Side-chain swaps in a minibinder against a Paenibacillus MPN domain protein

The target is an MPN domain-containing protein from Paenibacillus, or possibly one domain of it. Its site is a helix face together with neighbouring strands and loops.

Target sequence: MKHARNEAMDRMNEAGDYRLHAQQAYATITADAYQRMIDSCVRALPNEACGILASDAILPIGDSEQSASPILTVTSVYPIPNRSRQPRSRFDFDPAAWIQTCYRMQKNRQSLVGYFHSHPSSLPLPSPSDLNGLHASSTTYWIISLLDPDMPRIQPYRVDGGTFIPLMLTQISI

Starting minibinder, 63 residues: MRFEVLKDEDFVIVVEFYEDEDGEEITKVGIYDKDDISEPLSFEEFPISFEEALEYVEELRGR

Co-folded model of the target and the binder:
């Protein structure tokens, strides 16, 4: 048991185990997608921006503890209009836009791997309303703070039991 | 209630309608692999009517 923790993490990571993906330490995004996400958040000021993060890689459907699936990289950003009645401090996806976007994303053989939203005037920490939602354990949640719009701060999370767990942001050039 | 509203060669879009504990209408829209409807590929719940959801999904038809 003394090395079981490391071996469990290695086994989960090596097999592409969905338990490791649910407990993953990193969230990965391409430089172009990163910039598109930031640009959409800035354009929405003073309102919260929100949207969908997609990957070109296909996620396995179902539970596979022996899967060797790689950690999926965010390669596309799909901003969705914020339909909240209090858009400076809350976001709600416009339903028509969400439906259209997800359908087209799936037809393009992309997978939904995360959501993003911005905090125009606060740190990239979950607000009470962020904490009060249903959250799929297989989906990541990215919060972009524009407290300083010249220096955006991005914090991706995964959710485990209603708790937002911060991930290390990794940006790649491709 | 659960309705398969749009089906193409790879996917089916399902609209489901519920009332929550407070009696508020909740509409769930999910996109499923046509061959595996046990779990959606993506879904969201919206505070919109079932008829509004149908309309938005119908706008996707290629007719």
């Amino acid at each position: 048991m003394k090395h079981a923790r490391n071996e469990a993490m290695d086994r989960m990571n090596e097999a592409g185990d969905y338990r490791l993906h649910a407990q993953q330490a990193y969230a990965t995004i391409t430089a172009d997608a990163y910039q598109r996400m930031i640009d959409s958040c800035v354009r929405a000021l003073p309102n919260e921006a929100c949207g969908i993060l997609a990957s070109d890689a296909i996620l396995p459907i179902g539970d596979s503890e022996q899967s060797a699936s790689p950690i999926l990289t965010v390669t596309s950003v799909y901003p969705i209009p914020n339909r909240s009645r209090q858009p400076r401090s809350r976001f709600d996806f416009d339903p028509a836009a969400w439906i259209q976007t997800c359908y087209r994303m799936q037809k393009n053989r992309q997978s939904l791997v995360g959501y993003f939203h911005s905090h125009p005037s606060s740190l990239p920490l979950p607000s009470p309303s962020d904490l009060n939602g249903l959250h799929a354990s297989s989906t990541t949640y990215w919060i972009i703070s524009l407290l300083d719009p010249d220096m955006p701060r991005i914090q991706p999370y995964r959710v485990d039991g209603g708790t937002f767990i911060p991930l290390m942001l990794t940006q790649i050039s491709i | 209630m659960r309705f398969e509203v749009l089906k193409d060669e790879d996917f089916v879009i399902v609209v489901e309608f519920y009332e929550d504990e407070d009696g508020e209408e909740i509409t769930k829209v999910g996109i499923y692999d046509k061959d595996d409807i046990s779990e959606p590929l993506s879904f969201e719940e919206f505070p919109i009517s079932f008829e509004e959801a149908l309309e938005y999904v119908e706008e996707l038809r290629g007719r």

The target helix presents P95, A96, W98, I99, C102 and Y103, a largely nonpolar surface edged by polar Q100, Q106 and K107. Nearby lie target F93, L112, Y115 and the loop from L134 to A136. The binder meets this site with four strands and a helix. Every structure and binding outcome here comes from computation rather than measurement. Each trial is compared with the current lead, initially the starting design.

Trial 1. Binder I13, on strand 2, rests against target Y103, while binder L41, on strand 4, only grazes Q106. What does I13V/L41F do?

Result: The pair is predicted to be strongly deleterious. No reliable binding pose emerges, so contacts cannot explain the loss, and neither swap can be singled out.

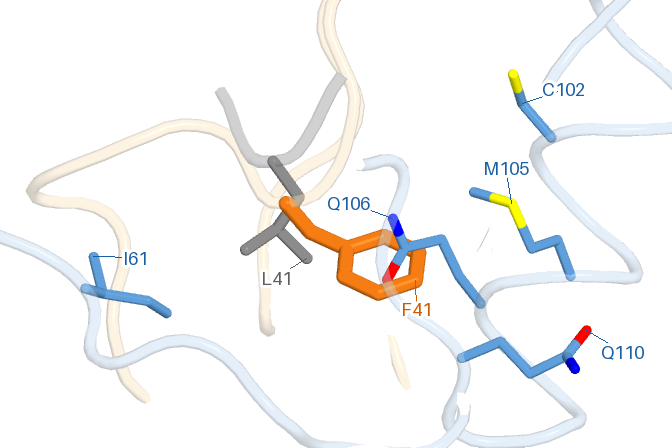
L41F overlaid on the earlier pose near target I61, C102, M105, Q106 and Q110, with the old side chain gray, the new one orange and target residues blue. The close-ups each come from a single predicted structure, whose polar contacts are dashed; the description keeps to bonds found in a majority of the models.

Trial 2. Binder E44, on strand 4, lies against target F93, W98 and Y115 and hydrogen-bonds to Y115. How does E44Y fare?

Result: It is predicted to improve binding and joins the current lead. Y44 keeps the contacts with F93 and W98 but loses the hydrogen bond. An aromatic ring probably suits these neighbours better than a carboxylate, which is costly to shield from water.

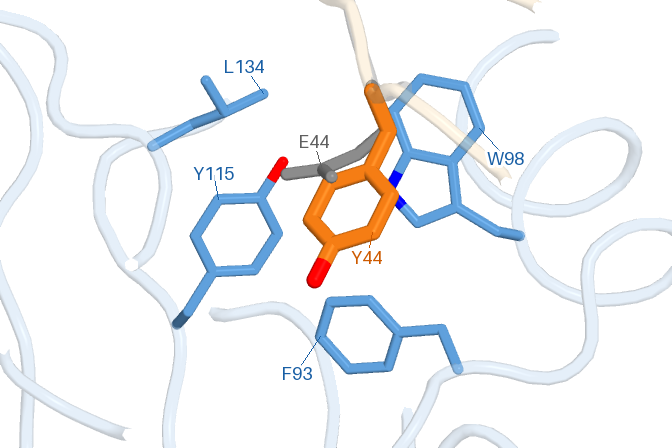
E44Y with target F93, W98, Y115 and L134.

Trial 3. L60, in the binder's helix, contacts target Q100 and Y103. What follows from L60P?

Result: The swap is predicted to be very harmful, and the binder can no longer be placed with confidence. Proline lacks the backbone NH needed for helical hydrogen bonding, so it may distort the helix while also removing the leucine contacts.

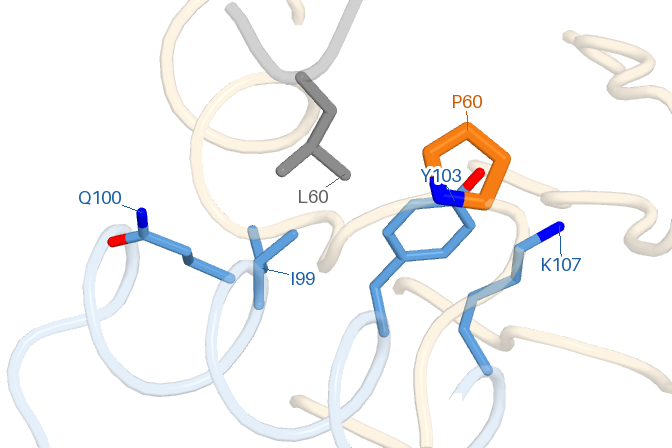
L60P overlaid on the earlier pose, with target I99, Q100, Y103 and K107.

Trial 4. Binder K7, on strand 1, makes no lasting contact with the target. What is the effect of K7E?

Result: It is predicted to impair binding severely, leaving no dependable pose. Direct contacts do not explain this. One possibility is that the already acidic binder tolerates further negative charge poorly.

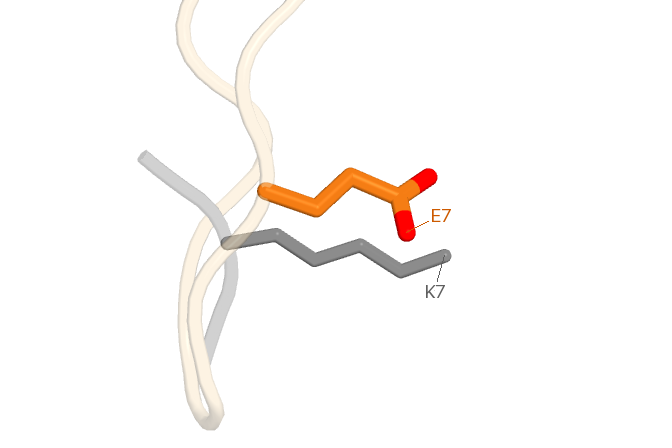
K7E overlaid on the earlier pose, with no target residue close enough to draw.

Trial 5. Binder F43, on strand 4, touches target L134. What happens with F43W?

Result: This swap is predicted to be beneficial and is carried forward with E44Y. W43 lies against target H135 instead, and its larger ring system may cover this loop more fully.

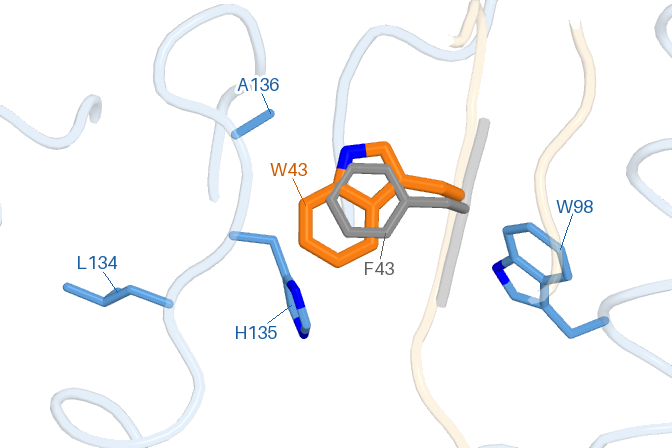
F43W with target W98, L134, H135 and A136.

Trial 6. In the current lead, binder L41 rests on target Q106. How does L41V compare?

Result: It is predicted to be highly deleterious. V41 has no persistent target contact, and neighbouring binder S42 loses target W98. Although valine generally suits strands, it seems too short to reach the target here.

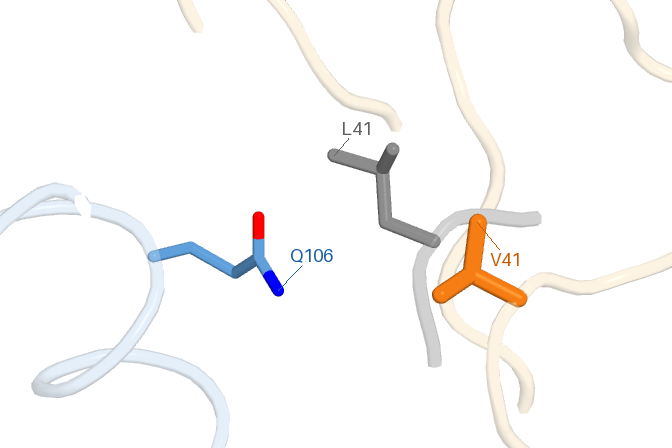
L41V with target Q106.

Trial 7. Binder W43 sits against target H135. What does W43L do?

Result: The swap is predicted to impair binding greatly. L43 only brushes target W98 and Y115, although binder S42 gains a contact with C102. Both phenylalanine and tryptophan reach the target loop, which suggests that a broad ring matters more than hydrophobicity alone.

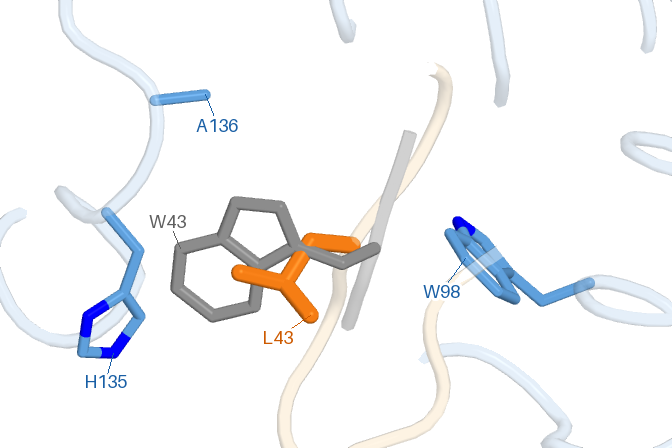
W43L with target W98, H135 and A136.

Trial 8. Binder L60 meets target Q100 and Y103. What comes of L60Y?

Result: It is predicted to be very harmful. Y60 touches the same residues, but binder V29 and V57 both lose target I99, and the salt bridge from binder D8 to target K107 disappears. The bulkier ring may prop the surfaces apart.

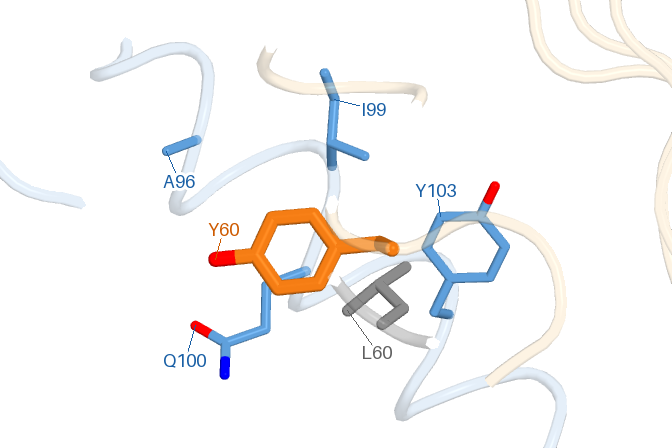
L60Y with target A96, I99, Q100 and Y103.

Trial 9. Binder I31, on strand 3, contacts target C102, Y103 and Q106, while the binder's terminal R63 skims Q100. How does I31F/R63I fare?

Result: Together the swaps are predicted to be helpful, and both join E44Y/F43W in the current lead. F31 keeps the old contacts and adds target W98, and I63 settles against Y103. Added nonpolar packing probably outweighs the contacts lost by binder F11, I13 and S42, though the share of each swap is unknown.

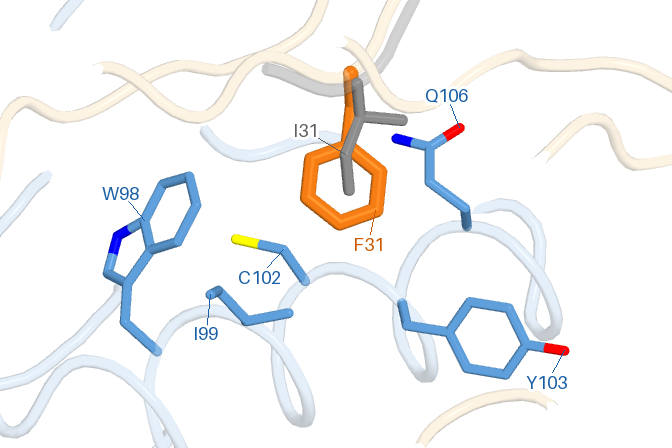
I31F with target W98, I99, C102, Y103 and Q106.

Trial 10. Binder V29, on strand 3, touches target W98 and I99, and binder F46, on strand 4, covers P95 and W98. What is the effect of V29A/F46M?

Result: The pair is predicted to be strongly deleterious. A29 loses I99, M46 trades P95 for I99, and the pose shifts, with binder F31 leaving W98. New polar contacts from binder D8 and D10 apparently cannot offset the disturbed packing. Either swap, or both, could be responsible.

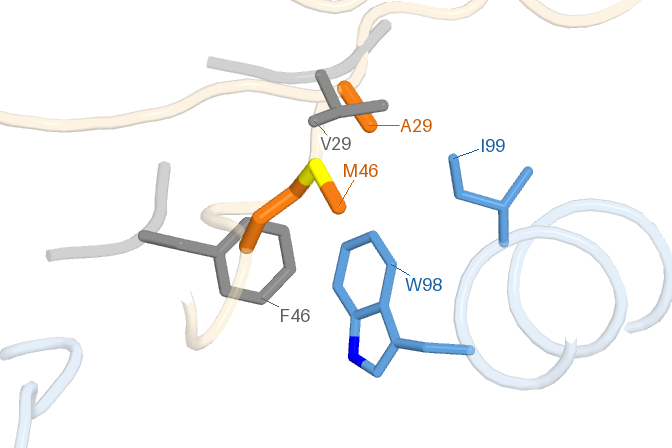
V29A/F46M with target W98 and I99, the old binder overlaid on the new pose.

Trial 11. D8, in a binder loop, forms a salt bridge with target K107. What happens with D8Y?

Result: It is predicted to impair binding severely, and no trustworthy pose is found. Losing the charge pair is a plausible cause, as is the difficulty of fitting a large ring into this loop.

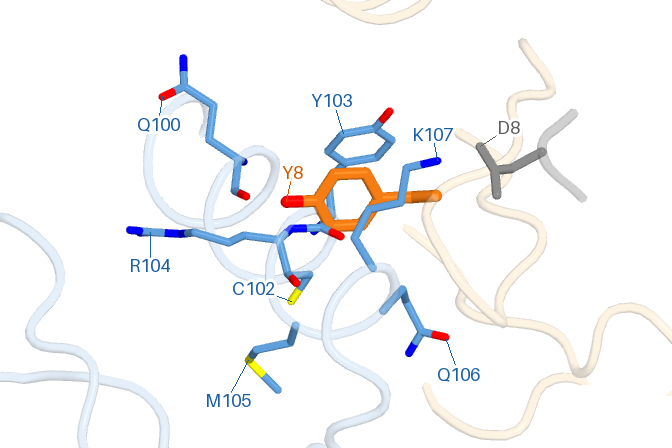
D8Y overlaid on the earlier pose, with target residues including Y103, R104, Q106 and K107.

Trial 12. Binder I13 now only grazes target Y103, and binder S42, on strand 4, touches L112. What does I13S/S42G do?

Result: This combination is predicted to be very harmful. S13 gains a hydrogen bond to Y103, but G42 merely brushes W98, and binder E45 loses target L134. Both swaps may loosen the binder's sheet, and their effects cannot be separated.

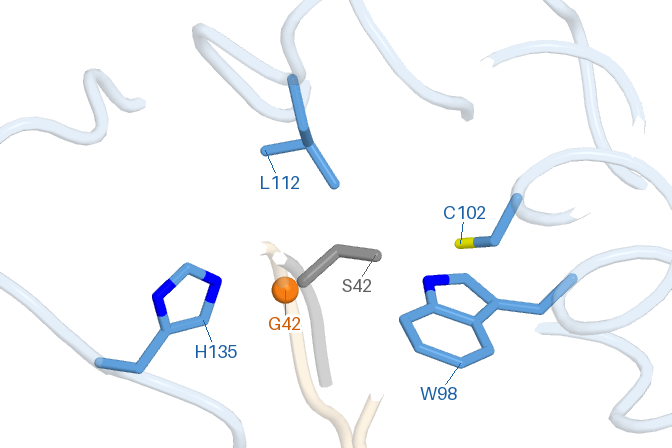
S42G with target W98, C102, L112 and H135.

Trial 13. Binder F11, on strand 2, lies against target Y103 and Q106. How does F11Y compare?

Result: It is predicted to be deleterious. Y11 keeps Q106 but loses Y103, while binder F31 and L41 gain contacts. The added hydroxyl may favor a ring position away from Y103.

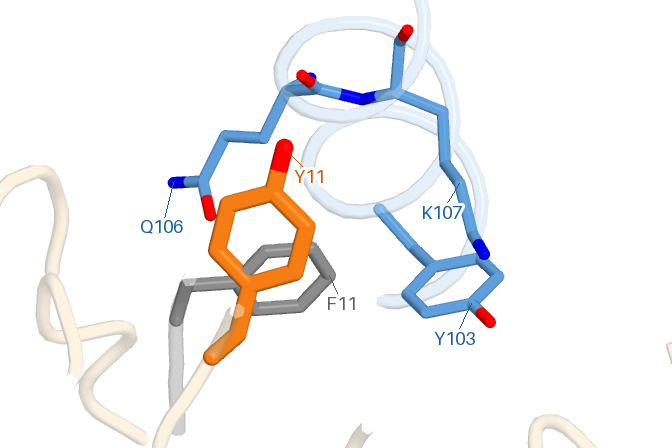
F11Y with target Y103, Q106 and K107.

Trial 14. Binder F31 nestles among target W98, C102, Y103 and Q106. What follows from F31Y?

Result: The swap is predicted to impair binding. Y31 retains those contacts and even hydrogen-bonds to the backbone of target I99 and Y103, so contacts alone do not explain the loss. A helical backbone already has hydrogen-bond partners, and the new bonds may not repay the cost of burying a hydroxyl.

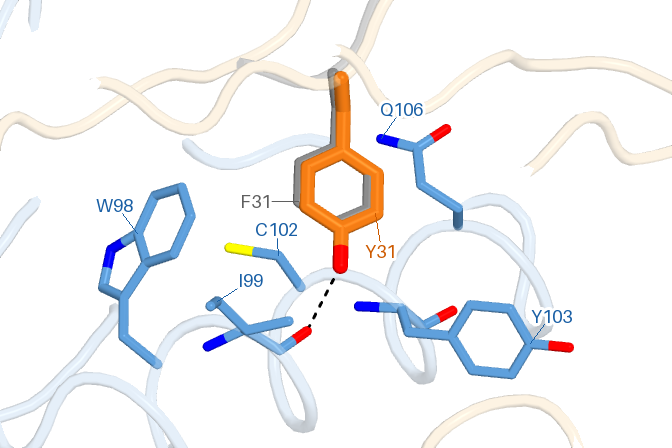
F31Y with target W98, I99, C102, Y103 and Q106.

Trial 15. Binder D8 pairs with target K107, and binder L60 now touches I99, Q100 and Y103. What comes of D8Q/L60K?

Result: The pair is predicted to be highly deleterious, and the binder adopts a different pose. Q8 rests on Y103 with no salt bridge, and K60 makes no stable target contact. Removing a charge pair and placing a charge at a largely nonpolar patch could each contribute.

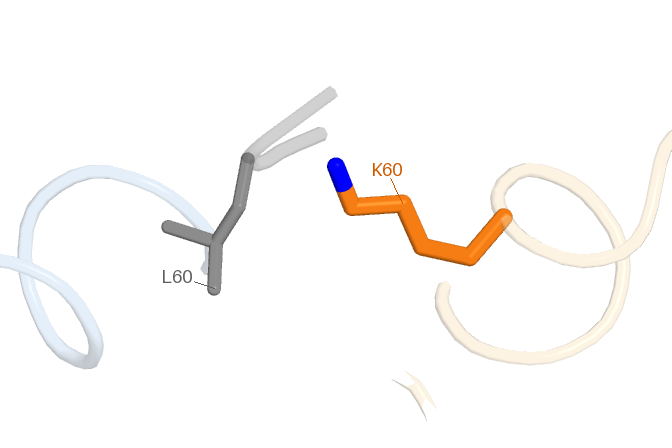
L60K with the old binder overlaid on the new pose and no target residue close enough to draw.

Trial 16. Binder F11 contacts target Y103 and Q106. What is the effect of F11E?

Result: It is predicted to be very harmful. E11 hardly reaches either residue, and the pose shifts. Binder Y44 gains target C102, M105 and L112, but binder F31 loses W98 and binder W43 loses A136, its partner in the current lead. As with F11Y, the likely lesson is that a nonpolar ring holds Y103 best.

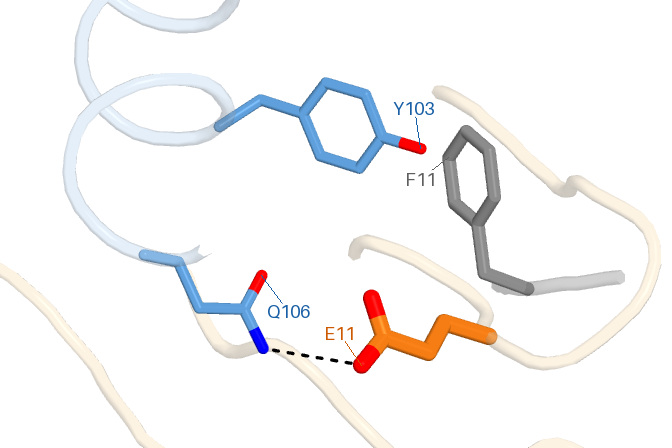
F11E with target Y103 and Q106, the old binder overlaid on the new pose.

Trial 17. On strand 4, binder E45 touches target L134, and binder F46 covers P95 and W98. How does E45K/F46V fare?

Result: These swaps are predicted to impair binding. K45 has no lasting target contact, and V46 keeps only P95. Binder residues 42 to 44 also lose contacts, despite gains elsewhere such as a salt bridge from binder D10 to target R109. Strand 4 probably sits less snugly, though neither swap is isolated.

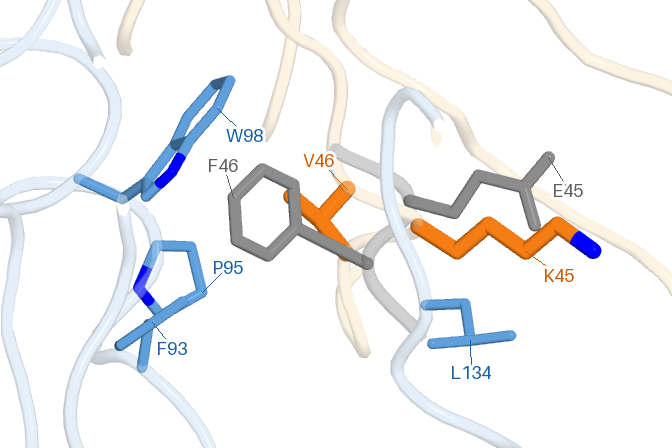
E45K/F46V with target F93, P95, W98 and L134.

The best design overall is the one from trial 9, carrying I31F/F43W/E44Y/R63I. Together these swaps are predicted to improve binding greatly over the start, and the modelled interface is a confident one.

Final sequence: MRFEVLKDEDFVIVVEFYEDEDGEEITKVGFYDKDDISEPLSWYEFPISFEEALEYVEELRGI

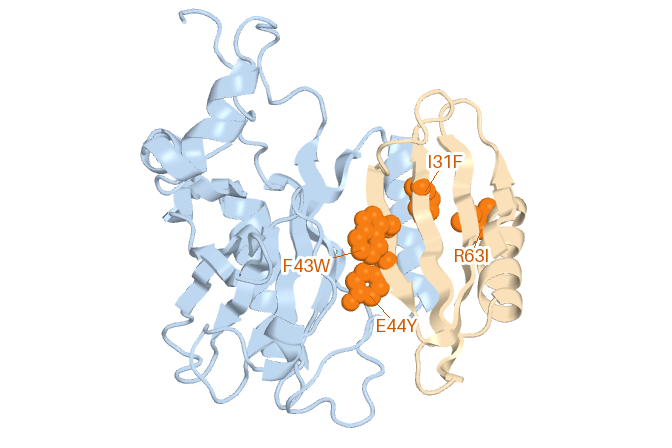
The final complex, with the target pale blue, the binder pale orange and side chains that differ from the start as orange spheres.

The predictions favor a binder that surrounds target W98 with aromatic side chains. On the binder, Y44 meets W98 along with F93 and Y115, F46 spans P95 and W98, and F31 reaches from W98 to C102, Y103 and Q106. Tryptophan is the preferred residue tried at binder position 43, beside the target loop at H135 and A136.

Along the rest of the target helix, the favored design uses well-fitted, mostly nonpolar side chains: binder F11, L60 and I63 against Y103, and binder V29, Y56 and V57 against I99. It also keeps leucine at binder position 41, lysine at 7 and an acidic D8 opposite target K107.

The predictions disfavor hydroxyls on the rings at binder positions 11 and 31, acidic residues at 7 or 11, smaller side chains at 41 or 43, tyrosine at 8, and proline or tyrosine at 60. Shrinking positions 13, 29, 42 or 46 and placing lysine at 45 or 60 also look unfavorable, though only paired swaps support this. Overall, the predictions favor close nonpolar fit over extra hydrogen bonds.